# Mutating a nanobody against TonB

The target is the bacterial energy transducer TonB, possibly a single domain of it.

Target sequence: MPPRSDASHLNNPAPAYPALSRRLSEQGQVLLNVYILANGAVGEINLRRSSGYPRLDEAAMAAVQRWRYLPARRGGEPIPFWYVQPIIFALNR

Starting nanobody, numbered sequentially rather than by an antibody scheme: EVQLQASGGGLVQAGGSLRLSCAASGRTSSNYVMAWFRQAPGKEREFVTAIYSLSGVTSYTDSVKGRFTISRDNAKNTVYLEMNSLKPEDTAVYYCATQDYGKLKLLFRARGYDYWGQGTQVTVSS

Predicted complex (target, then binder):
């Protein structure tokens, strides 16, 4: 069973859109490799694919490092697992 | 290549405070992470805290939250670790380390860091 970040009790706030990025109309997708521990904490994190904008990449890393996950399970037991977490920064205009 | 020099360690009684410094030279990028790791005798280096170069956002291991503060002085290319309410279990050699943001591999693991300072000993007596 794969990990989940979206269960209501996890309270994972989306990355703050950096103000300068918003002013400069920087948008894009960040892909993060996240090592989710059996207890649901983020044990490791790195940049899998840049958005092309360092400020957006950093914002994604800074937010997700504090996230909690429902961990992956094998045979009902929680296990550590590498998960790819996409983060999208979009301006609706 | 980046060179790091850590300083400020010493002997302090439990409940006391210390301030560590890590001065960097030779840096060529503006996108990096600076971190402190520590190593107690017989243990692996463990992550303590990090600060991102652009946002200044910080991360802390749970055991030091509320007691330790990482900060930076970009004009001096120096990061600081303010350590308050020290406990005997904080006794360790403290290392500063850095990795380039565009090459950020692992935040919480020593092997993710490209450059390391010499350690500075922190000893907390009861």

Every structure and binding outcome here is computed, and nothing is measured.

## Round 1

With Tyr101 to Arg and Leu104 to Phe introduced, the binder's predicted affinity rises. The pose shifts, and Phe104, replacing a leucine that only grazes the target, packs against target Glu58. Arg101 gives up the tyrosine's contact with that glutamate and finds no steady partner. The added ring plausibly helps, though neither mutation is isolated. This variant becomes the incumbent.

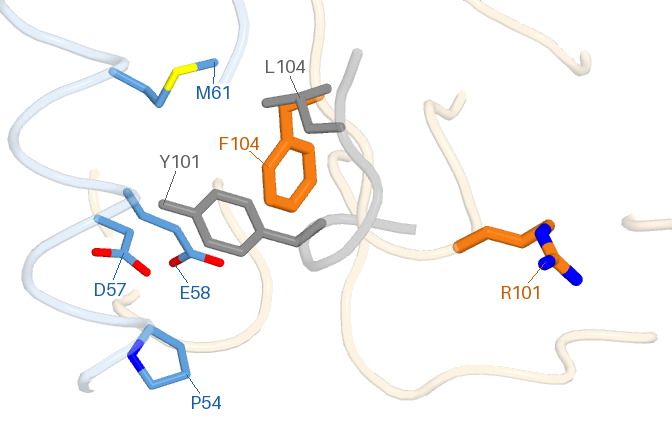
Leu104 to Phe and Tyr101 to Arg near target Asp57, Glu58 and Met61, with old side chains gray, new ones orange and target residues blue. Here and below, any dashes link polar atoms that lie close in one sampled model; the text goes by what most predictions agree on, which may be fewer bonds.

## Round 2

Within the binder, Ser55 to Thr and Leu106 to Tyr increase predicted affinity. In CDR2, Thr55 keeps the serine's hydrogen bonds to target Glu58 and, with an extra methyl group, also reaches target Pro18. In CDR3, Tyr106 adds hydrogen bonds to the backbone of target Val42 and Ile45. Both mutations carry forward.

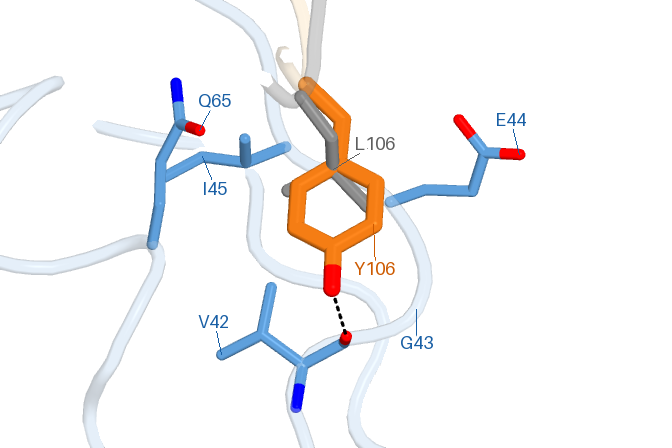
Leu106 to Tyr beside target Val42, Gly43, Glu44, Ile45 and Gln65.

## Round 3

The Tyr106 to Phe, Leu107 to Ile form is predicted to grip far less tightly. Lacking a hydroxyl, Phe106 loses the bond to target Val42, along with the backbone pairing to Ile45. The pose shifts, Ile107 leaves target Gln65 for Ile45 and Met61, and Phe104 comes off the target helix. The incumbent stays.

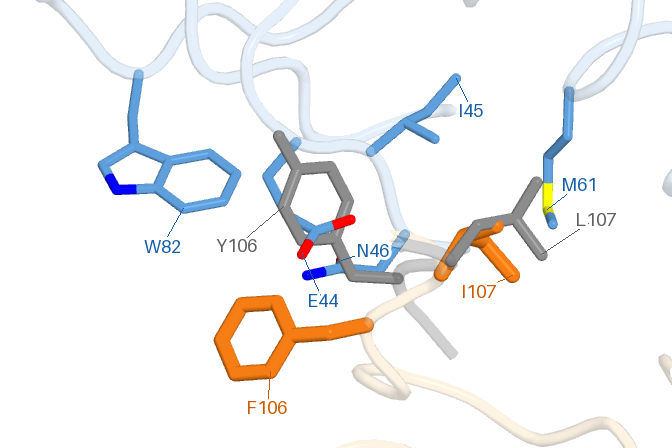
Tyr106 to Phe and Leu107 to Ile near target Glu44, Ile45 and Trp82, with the old binder overlaid on the new pose.

## Round 4

Were the binder to take on Leu54 to Asp, Phe104 to Tyr and Tyr106 to Gly, a large loss of binding would be expected. The variant docks differently. Asp54 trades packing on target Pro54, Arg55 and Glu58 for a salt bridge with Arg66. Tyr104 loses the backbone bond to target Leu47, and Gly106 makes almost no contact. One new ion pair apparently cannot repay so much.

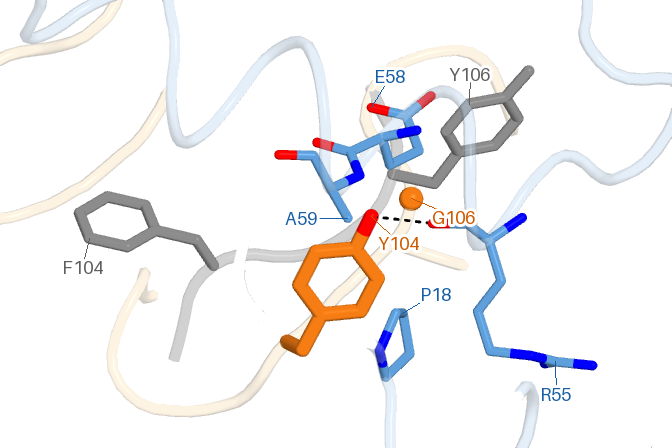
Phe104 to Tyr and Tyr106 to Gly near target Glu58 and Ala59, with the old binder overlaid on the new pose.

## Round 5

Against the incumbent, the Phe104 to Ala, Leu107 to Phe variant loses heavily on predicted affinity. No reliable pose emerges. Alanine removes the ring resting on target Asp57, Glu58 and Met61, and a larger residue 107 may crowd target Gln65.

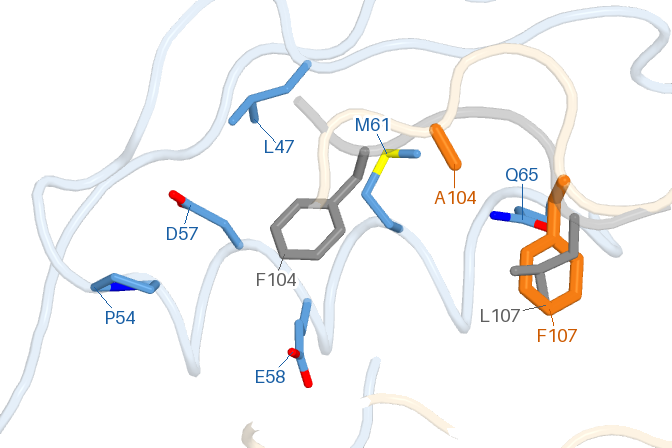
Phe104 to Ala and Leu107 to Phe, overlaid on the earlier pose near target Glu58, Met61 and Gln65.

## Round 6

With Ser53 to Asp and Tyr106 to His introduced, predicted affinity falls. Asp53 loses the serine's hydrogen bonds to target Glu58, plausibly because two carboxylates repel. His106 keeps the backbone pairing with target Ile45 but loses the Val42 bond and most of the tyrosine's packing.

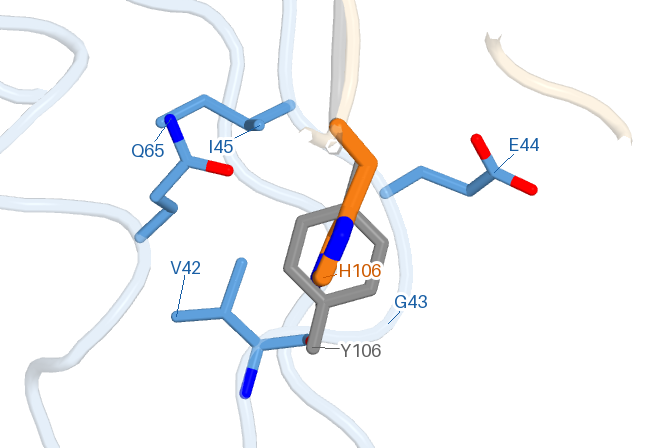
Tyr106 to His beside target Val42, Glu44 and Ile45.

## Round 7

Together, Asn31 to Thr, Ser53 to Thr and Gly56 to Lys decrease predicted affinity. Thr53 still hydrogen-bonds to target Glu58, but its backbone no longer does. Neither Thr31 nor Lys56 holds a contact. The pose shifts and Phe104 leaves target Glu58 and Met61, which may contribute.

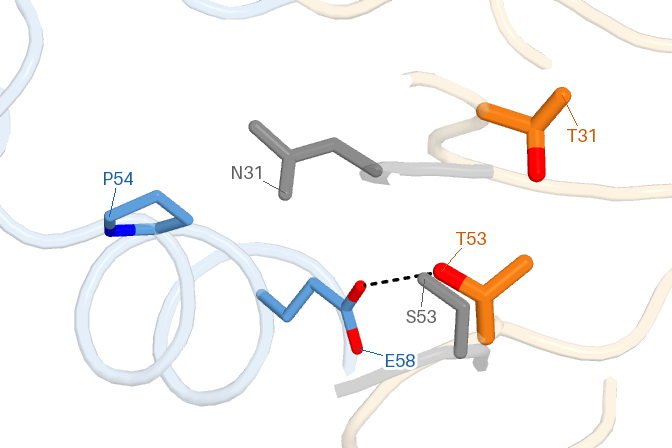
Ser53 to Thr and Asn31 to Thr near target Pro54 and Glu58.

## Round 8

The Tyr52 to Phe, Arg101 to Tyr, Phe108 to Met form is predicted to grip more tightly. Phe52 gives up a hydrogen bond to target Gln65 but keeps its ring on Glu58, Met61 and Ala62. In the shifted pose, binder Ser59 bonds to Gln65 instead. Flexible Met108 spreads over target Val42, Gly43 and Glu44, while Tyr106 loses its Val42 bond. The restored Tyr101 has no steady contact. All three mutations enter the incumbent.

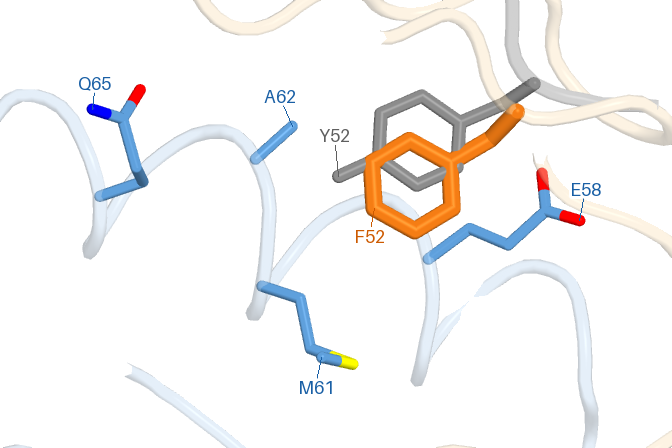
Tyr52 to Phe against target Glu58, Met61, Ala62 and Gln65.

## Round 9

Were the binder to adopt Thr58 to Ile and Phe104 to Asp, predicted binding would drop sharply. Ile58 loses a backbone hydrogen bond to target Arg66. Asp104 retains the backbone pairing with target Leu47 but no longer packs on it, and a charged side chain is probably a poor neighbor for leucine.

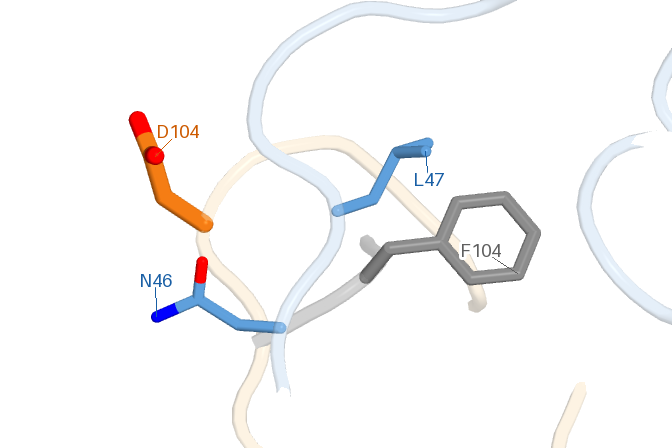
Phe104 to Asp beside target Asn46 and Leu47, with the old binder overlaid on the new pose.

## Round 10

The Phe104 to Trp, Leu107 to Gln variant trails the incumbent badly in predicted affinity. The bulkier Trp104 lies on the target helix at Asp57, Glu58 and Met61, while Gln107 packs on Gln65. Their backbone bonds to target Glu44, Ile45 and Leu47 all vanish, suggesting that this strand pairing matters.

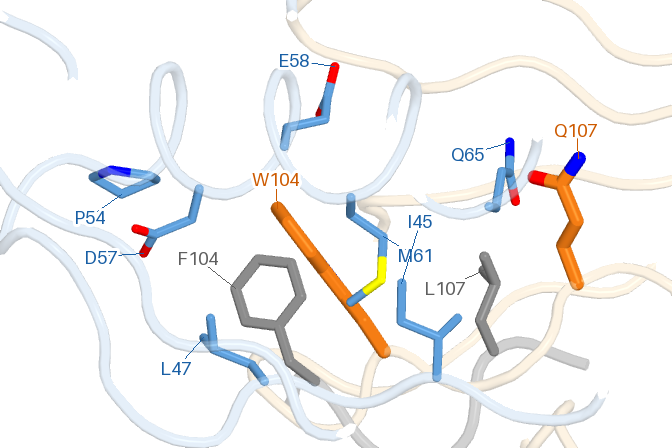
Phe104 to Trp and Leu107 to Gln near target Ile45, Leu47, Met61 and Gln65.

## Round 11

With Asn31 to Ile and Thr55 to Ser introduced, predicted affinity falls steeply. Ser55 keeps the hydrogen bonds to target Glu58 but loses packing on Pro18 and Arg55, consistent with a role for threonine's methyl group. Ile31 holds no contact, and binder Val57, Ser59 and Tyr60 each lose one.

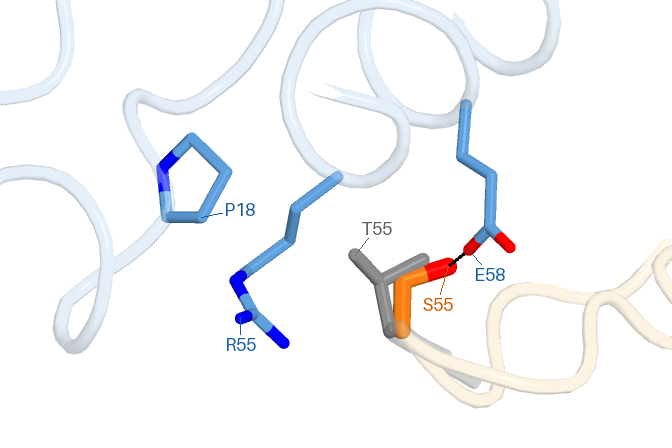
Thr55 to Ser beside target Pro18, Arg55 and Glu58.

## Round 12

In combination, Asn31 to Thr, Phe52 to Gln and Leu54 to Val greatly decrease predicted affinity. The complex cannot be placed with confidence. Phe52 and Leu54 cover the target helix from Pro54 to Ala62, and polar glutamine and shorter valine probably cover it less well.

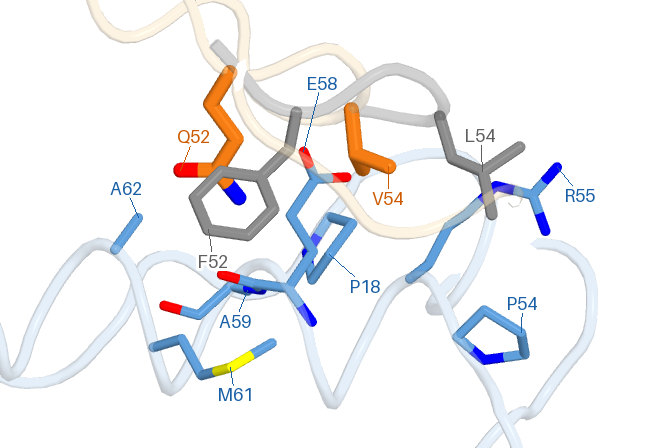
Leu54 to Val and Phe52 to Gln near target Pro54, Arg55, Glu58 and Met61.

## Round 13

The Ser53 to Arg, Ser59 to Thr, Tyr106 to Arg form is modelled as gripping far less tightly. The pose shifts, and Arg53 bonds to target Glu58 only through its backbone. Thr59 loses the hydrogen bond to target Gln65, and Arg106 exchanges target Glu44, Asn46 and Trp82 for Gly43. Despite nearby glutamates, neither arginine forms a salt bridge.

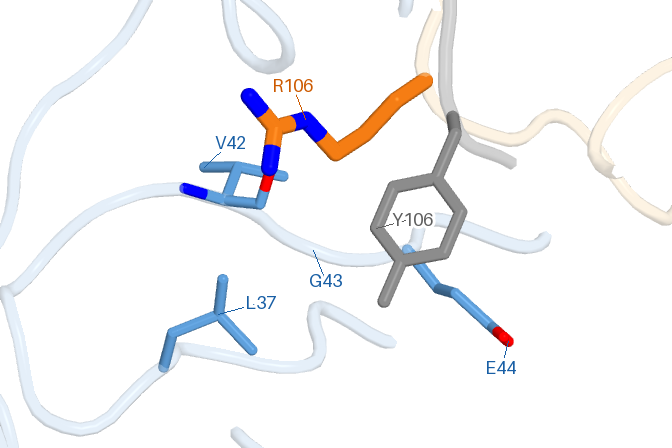
Tyr106 to Arg near target Gly43 and Glu44, with the old binder overlaid on the new pose.

## Round 14

Were the binder to take on Phe52 to Val and Thr58 to Gln, the expected result would be a large loss of binding. No dependable pose is found. Valine is hydrophobic but probably too small to span target Glu58, Met61 and Ala62, and changing Thr58 may disturb its backbone bond to target Arg66.

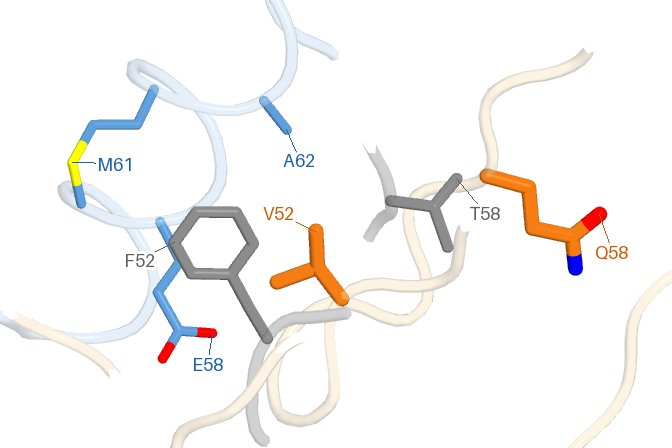
Phe52 to Val and Thr58 to Gln near target Glu58, Met61 and Ala62.

## Round 15

Against the incumbent, the Thr55 to Ala, Gly102 to Ser variant loses by a wide margin on predicted affinity. Ala55 retains only the backbone bond to target Glu58, shedding threonine's side-chain bond and packing. Residue 102 has no steady contact before or after. The salt bridge from binder Asp62 to target Arg68 also goes.

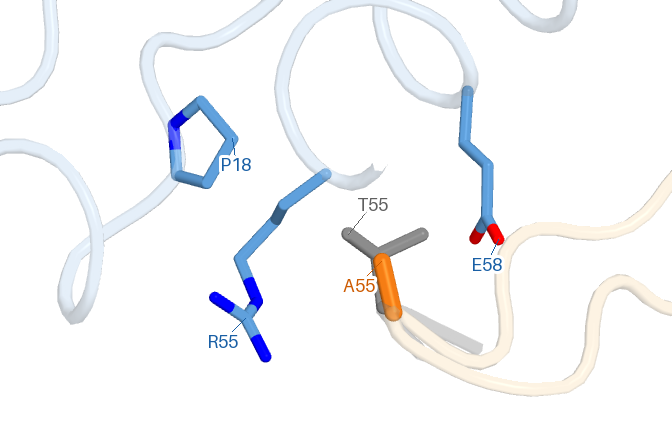
Thr55 to Ala beside target Pro18, Arg55 and Glu58.

## Round 16

With Asn31 to Trp and Thr55 to Lys introduced, predicted affinity drops sharply. The pose is too uncertain for contacts to be read. Lysine could complement target Glu58, but may be too long for the threonine's site and would sit near positive target Arg55. The bulk of Trp31 could also contribute.

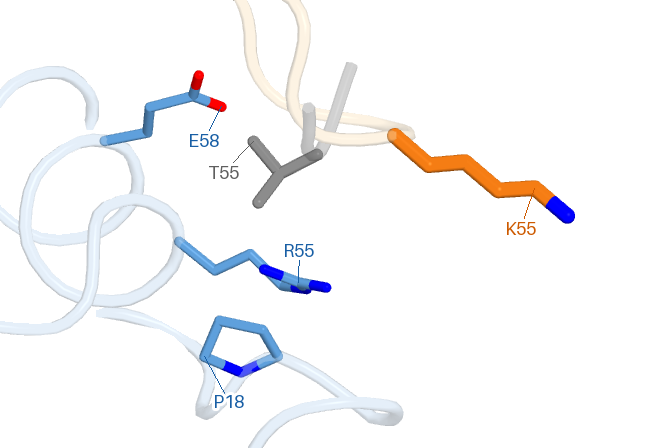
Thr55 to Lys, overlaid on the earlier pose beside target Pro18, Arg55 and Glu58.

## Round 17

Within the binder, Phe52 to Leu, Phe104 to Leu and Lys105 to Thr greatly decrease predicted affinity. No trustworthy pose results. The outgoing lysine only brushes the target, so suspicion falls on the two lost rings, whose flat faces leucine cannot reproduce.

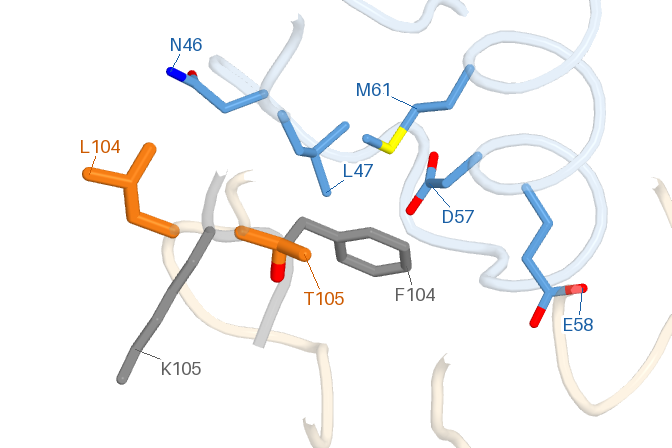
Phe104 to Leu and Lys105 to Thr, overlaid on the earlier pose near target Asn46 and Leu47.

## Round 18

The Lys103 to Pro, Tyr106 to Ser form is predicted to grip more tightly. Pro103 only grazes target Leu47, and Ser106 gives up the tyrosine's packing on target Glu44, Asn46 and Trp82, so their own contacts do not explain the gain. Elsewhere, Tyr101 settles on target Leu47 and Asp57, and Leu107 reaches target Gln65. Proline may stiffen CDR3 in a useful shape. Both mutations are kept.

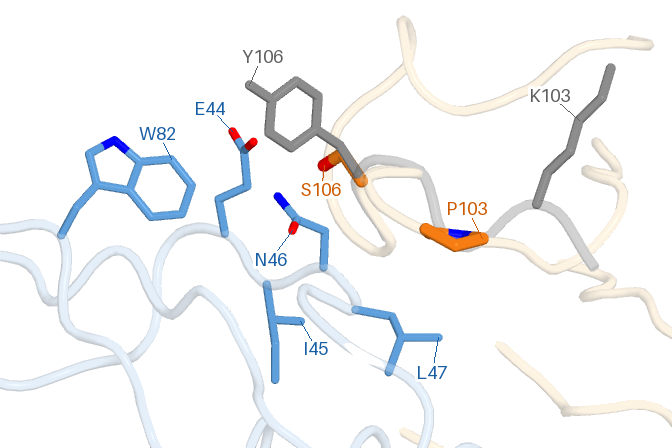
Tyr106 to Ser and Lys103 to Pro near target Glu44, Asn46, Leu47 and Trp82.

## The final design

The round 18 variant is the best overall: EVQLQASGGGLVQAGGSLRLSCAASGRTSSNYVMAWFRQAPGKEREFVTAIFSLTGVTSYTDSVKGRFTISRDNAKNTVYLEMNSLKPEDTAVYYCATQDYGPFKSLMRARGYDYWGQGTQVTVSS

It carries Tyr52 to Phe, Ser55 to Thr, Lys103 to Pro, Leu104 to Phe, Leu106 to Ser and Phe108 to Met. Its predicted binding is far better than the starting nanobody's, and its interface is modelled with confidence.

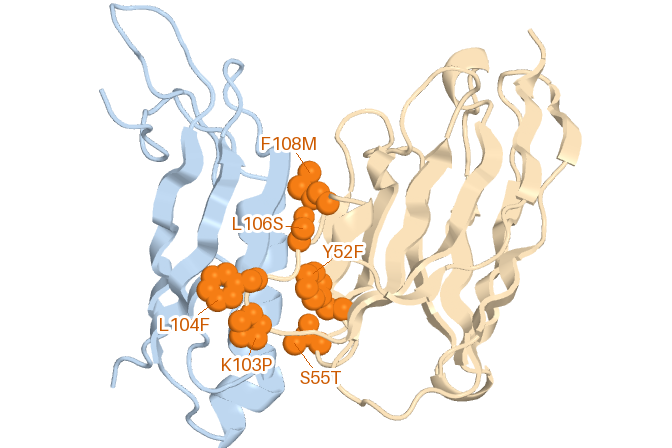
The final complex, with the target pale blue, the binder pale orange and side chains that differ from the start as orange spheres.

## What TonB wants from a binder

The predictions favor a binder that holds both a helix and the neighboring strand, although every round combines mutations, so individual preferences are inferred.

On the helix, they favor an aromatic ring at binder position 52 over target Met61 and Ala62, leucine at 54 against target Pro54 and Arg55, and threonine at 55, which both hydrogen-bonds to target Glu58 and packs on Pro18. Binder Thr58, Ser59, Tyr60 and Asp62 add polar links to target Gln65, Arg66 and Arg68.

On the strand, they favor Phe104 and Leu107, whose backbones pair with target Leu47 and Ile45, with Met108 packed alongside and binder Arg109 and Arg111 forming salt bridges to target Glu44. Position 106 depends on context, with tyrosine and later serine each part of a predicted gain.

The predictions disfavor removing the ring at binder position 52, replacing Ser53, Thr55, Phe104 or Leu107, and adding charges that cost packing or backbone hydrogen bonds.